The starting design is a 70-residue minibinder that lays its first two helices across the ATP-binding domain of MJ1401, a probable helicase from Methanocaldococcus jannaschii.

Target sequence: KAGLLNGDDLLIISATSSGKTLIGELAGIKNLIKTGKKFLFLVPLVALANQKYLEFKERYEKLGFKVSLRVGLGRIGKKVDVETSLDADIIVGTYEGIDYLIRTKRLKDIGTVVIDEIHSLNLEERGARLDGLIGRLRFLFKEAQKIYLSATIGNPKELAKQLNAKLVLYN

Starting design: MRKRIREKILPYFLKYLAEFLPQYSPEVRRIIIEIFASDDEFYDEFAEFLKENGMQDLIEEFIEVREKRS

Co-folded model of the target and the binder:
Amino acid sequence: KAGLLNGDDLLIISATSSGKTLIGELAGIKNLIKTGKKFLFLVPLVALANQKYLEFKERYEKLGFKVSLRVGLGRIGKKVDVETSLDADIIVGTYEGIDYLIRTKRLKDIGTVVIDEIHSLNLEERGARLDGLIGRLRFLFKEAQKIYLSATIGNPKELAKQLNAKLVLYN
Amino acid sequence: MRKRIREKILPYFLKYLAEFLPQYSPEVRRIIIEIFASDDEFYDEFAEFLKENGMQDLIEEFIEVREKRS
């Protein structure tokens, strides 16, 4: 269908969450092995970020990769318990946590960005923030492969066009 | 590509991949194969890995994907 292209940005849509997450994960690891450039994995919620961090840490630290976690700051009086190393090979984080690092120019040498749950673009305030994050990623990290993961949505071709990404639909 | 990463990590990553590829649907497997088949630097190692692990059906899919890209 869409020949999975070396370096092309992708929008992956499926009802089966484990399949598309795996596809994004493996594309990121392939690029990391190939180039040595960082692999960023972004999710909307702190709980999801913690879960993915532990999974990736267990899988990839034994292969020699350093995995770190970046979540948003706890502005509502809670200290963020974050093990963030900007020299890590793989950074799992929330949209807000990673966007802060991008806006403050603390991230470089990015080879792959996986952005999970992108159907959040349809949410009022959250969608606008996500749209801004995507714009910054596309402008600042043009060479990084962006891989957008989404649940089933009503207008997949329109979203792929907006993201300048090749659409991968299955199931 | 850094020599250390390729020499130390690639064989272990491929072993990890072999453990779970058969668990997934043909559609997911095809997409993963397309990711690796599209990468000229990984083609020979990935093809050899599939052969060494007895994944003949996946080798045939891999070759088909490479031929379409040519």
């Amino acid at each position: 269908k869409a020949g999975l292209l070396n370096g092309d940005d992708l929008l992956i849509i499926s009802a089966t969450s484990s399949g598309k997450t795996l596809i994004g994960e493996l594309a990121g690891i392939k690029n990391l092995i190939k180039t040595g450039k960082k692999f960023l994995f972004l999710v909307p919620l702190v709980a999801l970020a913690n879960q993915k961090y532990l999974e990736f840490k267990e899988r990839y630290e034994k292969l020699g990769f350093k995995v770190s976690l970046r979540v948003g700051l706890g502005r509502i009086g809670k200290k963020v318990d974050v093990e963030t190393s900007l020299d890590a090979d793989i950074i799992v984080g929330t949209y807000e946590g990673i966007d802060y690092l991008i806006r403050t120019k603390r991230l470089k040498d990015i080879g792959t960005v996986v952005i999970d749950e992108i159907h959040s673009l349809n949410l009022e305030e959250r969608g606008a923030r996500l749209d801004g994050l995507i714009g910054r990623l596309r402008f600042l990290f043009k060479e990084a492969q962006k891989i957008y993961l989404s649940a089933t949505i009503g207008n997949p071709k329109e979203l792929a066009k907006q993201l300048n990404a090749k659409l991968v639909l299955y199931n | 590509m850094r020599k250390r990463i390729r020499e130390k990590i690639l064989p272990y990553f491929l072993k990890y991949l072999a453990e779970f590829l058969p668990q997934y649907s043909p559609e997911v497997r095809r997409i993963i194969i397309e990711i690796f088949a599209s990468d000229d630097e990984f083609y020979d190692e990935f093809a050899e890995f599939l052969k060494e692990n007895g994944m003949q059906d996946l080798i045939e899919e891999f070759i088909e994907v490479r031929e379409k890209r040519s």

The binder's nonpolar side chains cover target Leu22, Ile23, Leu26 and Ile33, while its Asp39 forms salt bridges with target Lys30 and Lys34. Below, residues belong to the binder unless marked as the target's. All complexes are modelled, and all outcomes are predictions from them rather than measurements.

## Candidate 1

Tyrosine in place of Phe13, phenylalanine in place of Tyr16 and valine in place of Ile32 leave predicted binding about the same. Tyr13 adds a hydrogen bond to the backbone of target Leu26, Phe16 loses one to target Arg59, and Val32 no longer reaches target Leu22. Gains and losses may cancel, and the starting design stays.

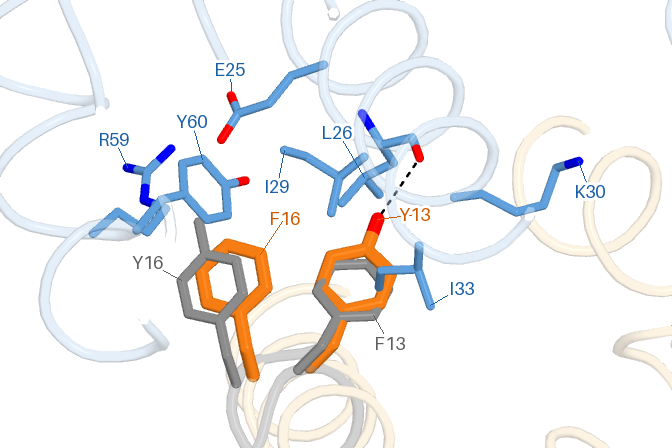
Tyrosine in place of Phe13 and phenylalanine in place of Tyr16, with old side chains gray, new ones orange, and target residues, including Leu26 and Arg59, blue. These views use one predicted model apiece and draw its polar contacts as dashes; the discussion ignores those that don't recur across predictions.

## Candidate 2

Phenylalanine in place of Leu10, valine in place of Phe13 and tryptophan in place of Tyr16 are expected to hurt. The complex cannot be modelled reliably. Losing the ring that lay against target Leu26, Ile29 and Ile33 is one possible cause.

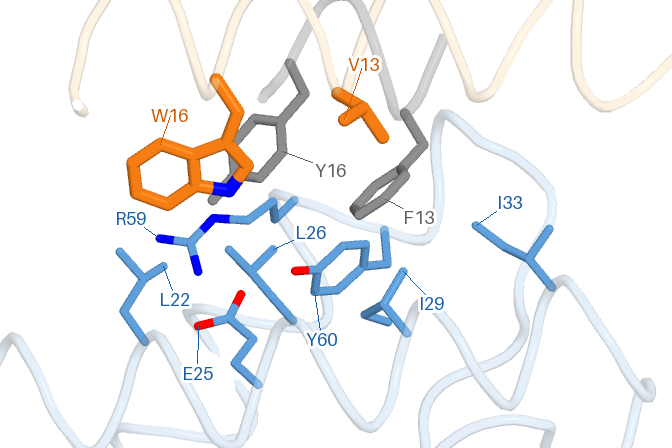
Tryptophan in place of Tyr16 and valine in place of Phe13, with target Leu26, Ile29 and Arg59.

## Candidate 3

Arginine in place of Asp39 is predicted to diminish binding. No dependable pose emerges, but the loop aspartate paired with target Lys30 and Lys34, so reversing its charge probably turns attraction into repulsion.

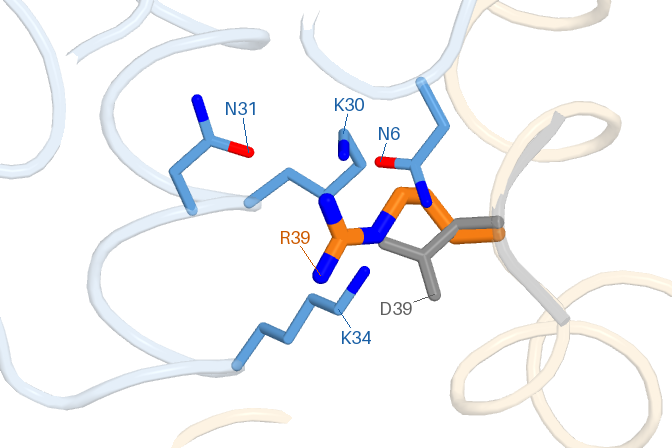
Arginine in place of Asp39, overlaid on the earlier pose beside target Lys30 and Lys34.

## Candidate 4

With leucine in place of Phe36, methionine in place of Ser38 and lysine in place of Glu41, the design is inferior by the score. Its placement is uncertain. Methionine lacks a hydroxyl to bond with the backbone of target Leu4, and Lys41 may repel target Lys34.

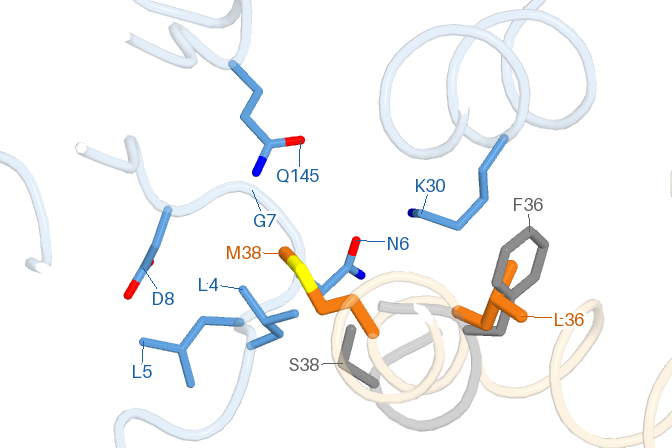
Methionine in place of Ser38 and leucine in place of Phe36, overlaid on the earlier pose near target Leu4, Leu5 and Lys30.

## Candidate 5

Methionine in place of Arg6, serine in place of Ile9 and tyrosine in place of Ile33 are expected to enhance affinity greatly. In the first helix, Arg6 had no lasting contact, whereas nonpolar Met6 rests against target Ile33 and Phe65. Ser9 gives up some packing but hydrogen-bonds to the backbone of target Leu63. Position 33 stays off the interface. The first two substitutions look the likelier contributors, though neither is isolated. All three are carried forward.

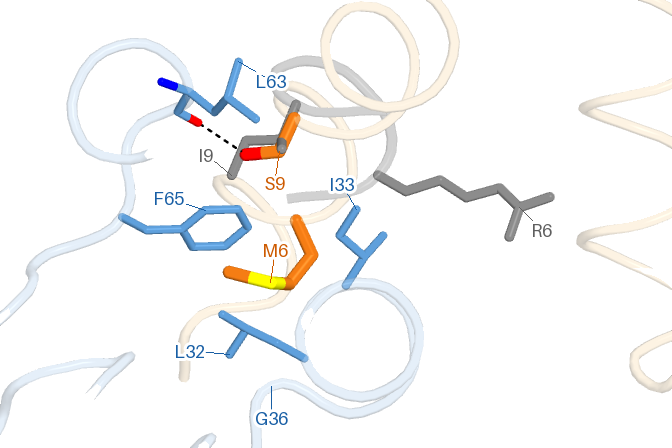
Serine in place of Ile9 and methionine in place of Arg6, with target Ile33, Leu63 and Phe65.

## Candidate 6

Against the best design so far, leucine in place of Phe13 is expected to reduce affinity. Leucine retains target Ile29 but loses target Leu26 and Ile33, suggesting that this hydrophobic patch needs the breadth of an aromatic ring.

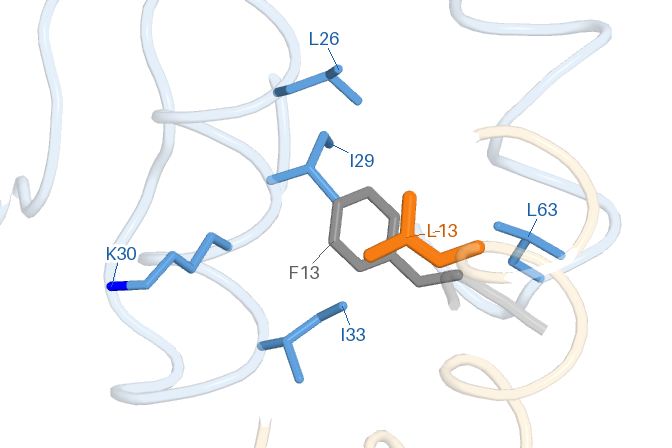
Leucine in place of Phe13, with target Leu26, Ile29 and Ile33.

## Candidate 7

Alanine in place of Leu17 is predicted to boost binding strongly. Leucine lay against target Leu26, which alanine only grazes. Meanwhile Phe13 gains target Lys30, and Ser9 trades its hydrogen bond to target Leu63 for packing. The smaller side chain may let the first helix settle better, although the contacts alone hardly explain so large a gain. Ala17 is kept.

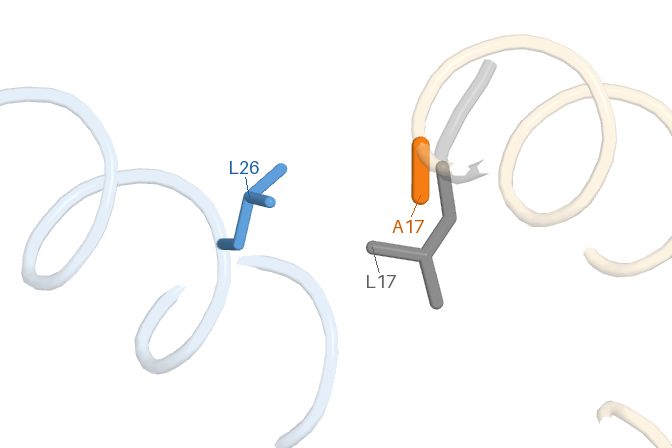
Alanine in place of Leu17, beside target Leu26.

## Candidate 8

Glutamate in place of Asp39, serine in place of Phe42 and histidine in place of Arg69 make the design far inferior by the score. No reliable complex results. Position 39 keeps its charge and Arg69 was marginal, so suspicion falls on losing the Phe42 ring from target Lys30 and Lys34.

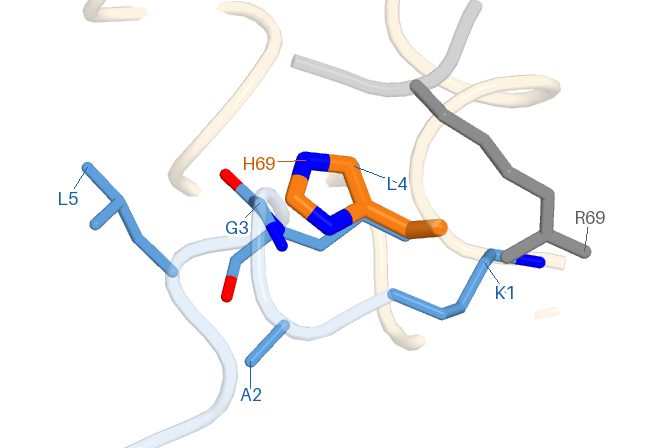
Histidine in place of Arg69, overlaid on the earlier pose near target Lys1 and Gly3.

## Candidate 9

Tyrosine in place of Ala17, glutamine in place of Val28 and valine in place of Ile35 are expected to hurt badly. Tyr17 hydrogen-bonds to target Glu25 and Tyr60, yet restores bulk where trimming was favored. Polar Gln28 leaves target Gly19, Ile23 and Tyr170, and Val35 loses target Leu5 and Ala27. Both find other partners, but the original hydrophobic fit may be worth more.

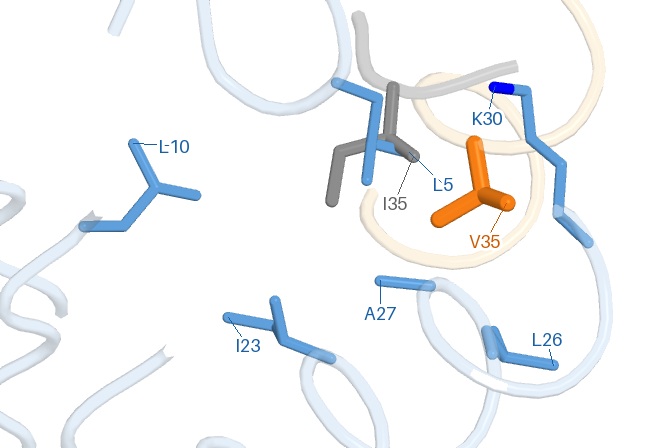
Valine in place of Ile35, with target Leu5, Leu26, Ala27 and Lys30.

## Candidate 10

With alanine in place of Leu14, glutamine in place of Tyr24 and leucine in place of Arg69, binding is predicted to diminish. The loop tyrosine covered target Ser18, Gly19 and Leu22, while glutamine reaches only the last. Met6 and Ser9 also lose target Phe65. Either loss could matter; positions 14 and 69 make little or no contact.

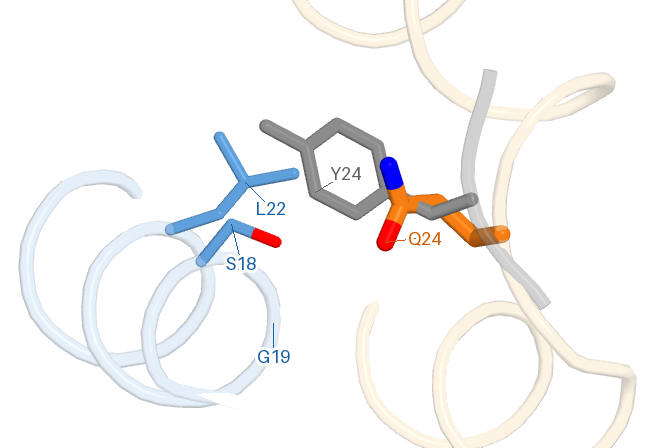
Glutamine in place of Tyr24, with target Ser18, Gly19 and Leu22.

## Candidate 11

Glycine in place of Phe13, aspartate in place of Glu34 and glutamine in place of Glu41 are expected to reduce affinity sharply. The binder finds no convincing position. Glycine removes a central ring and may loosen the helix, while neutral Gln41 cannot keep the salt bridge to target Lys34.

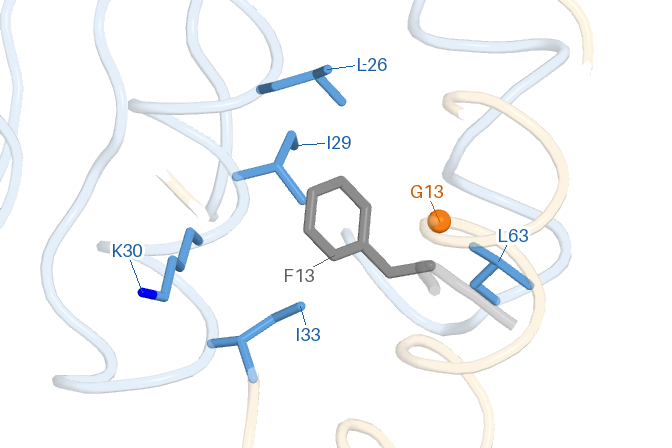
Glycine in place of Phe13, with target Leu26, Ile29, Lys30 and Ile33.

## Candidate 12

Methionine in place of Glu34 is about level by the score and is not adopted. Like glutamate, it lies against target Leu4 and Leu5. An added contact with target Gly3 and a backbone-to-backbone hydrogen bond with target Leu5 bring no evident benefit.

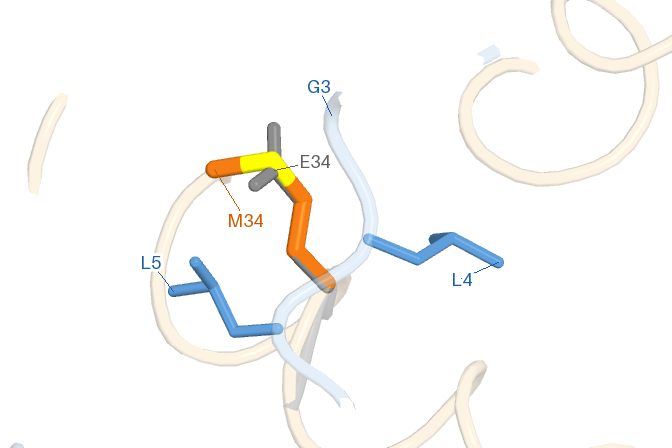
Methionine in place of Glu34, with target Gly3, Leu4 and Leu5.

## Candidate 13

Aspartate in place of Glu34, now alone, leaves expected affinity essentially unchanged. The shorter acid hydrogen-bonds to the backbone of target Leu4 and Leu5, where glutamate packed. This tolerance suggests that the other substitutions caused the decline in candidate 11. Glu34 stays.

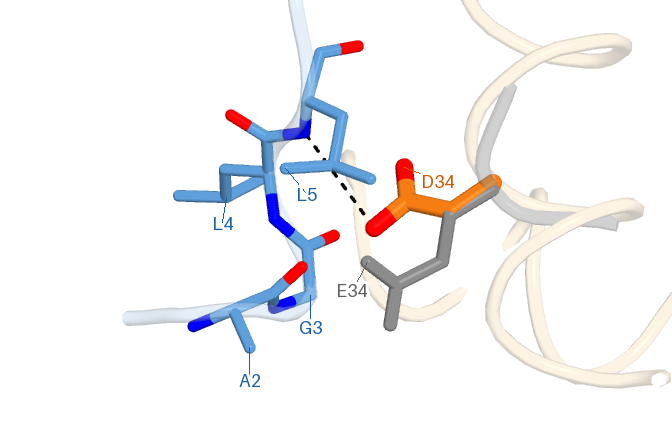
Aspartate in place of Glu34, with target Gly3, Leu4 and Leu5.

## Candidate 14

Glutamate in place of Tyr16, isoleucine in place of Val28 and tyrosine in place of Ile35 are predicted to diminish binding severely. Without a trustworthy pose, explanations are tentative. Glutamate removes the ring lying against target Arg59, and the larger residues may crowd the second helix near target Ile23 and Ala27.

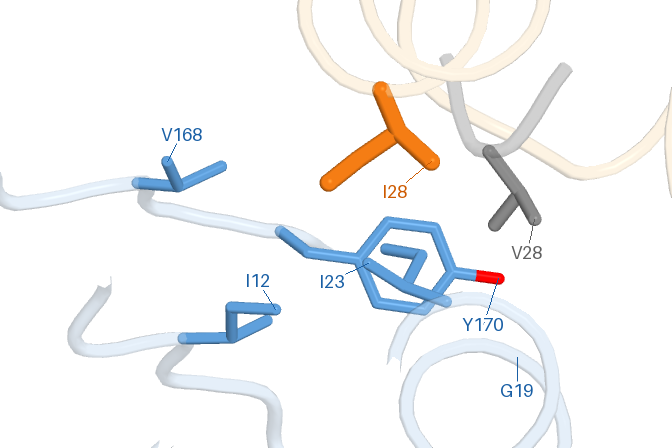
Isoleucine in place of Val28, with target Gly19, Ile23 and Tyr170.

## Candidate 15

A design with phenylalanine in place of Tyr16, methionine in place of Ile31 and tyrosine in place of Phe36 is markedly inferior by the score. Phe16 keeps target Arg59, but Met31 loses target Tyr170. Tyr36 loses its hold on target Leu26 and Lys30, perhaps because a hydroxyl suits that packing poorly. The individual effects cannot be separated.

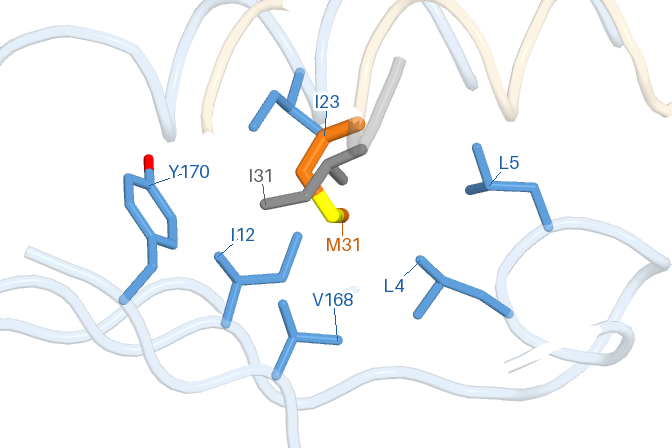
Methionine in place of Ile31, with target Ile23, Val168 and Tyr170.

## Candidate 16

Lysine in place of Phe13, phenylalanine in place of Glu34 and lysine in place of Arg69 are expected to hurt greatly. The binding geometry is unresolved. Lys13 is a plausible cause, since it would bring positive charge into a hydrophobic patch beside target Lys30.

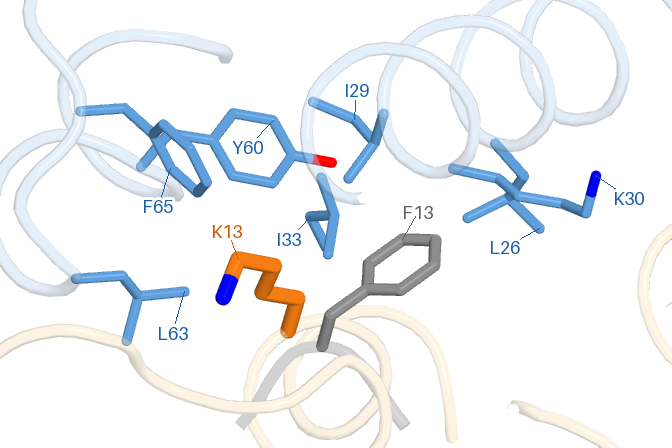
Lysine in place of Phe13, with target Leu26, Ile29, Lys30 and Ile33.

## The final design and the target's preferences

The overall best is candidate 7, which carries Met6, Ser9, Ala17 and Tyr33. It is far superior to the start by the score, and its interface is modelled with confidence.

Final design: MRKRIMEKSLPYFLKYAAEFLPQYSPEVRRIIYEIFASDDEFYDEFAEFLKENGMQDLIEEFIEVREKRS

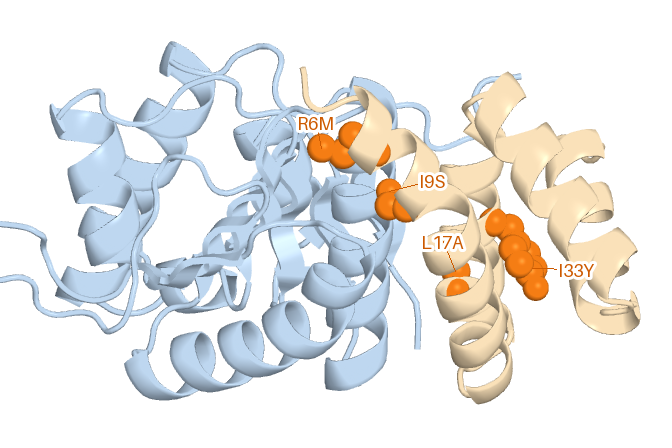
The final complex, with the target pale blue, the binder pale orange, and side chains that differ from the start as orange spheres.

On the first helix, the predictions favor an aromatic ring at position 13, spanning target Leu26, Ile29 and Ile33, with a small residue at 17 and probably a ring at 16. Met6 and Ser9, near target Phe65, are favored as part of a set with Tyr33.

Combined substitutions suggest, less firmly, keeping the branched Val28, Ile31 and Ile35 around target Ile23 and Ala27, along with the rings of Tyr24, Phe36 and Phe42. Acidic residues at 39 and 41 complement target Lys34, while position 34 accepts glutamate, aspartate or methionine.

The predictions disfavor a smaller or charged residue at 13, bulk at 17 and positive charge facing the target's lysines. Extra hydrogen bonds alone are no assurance of better predicted binding.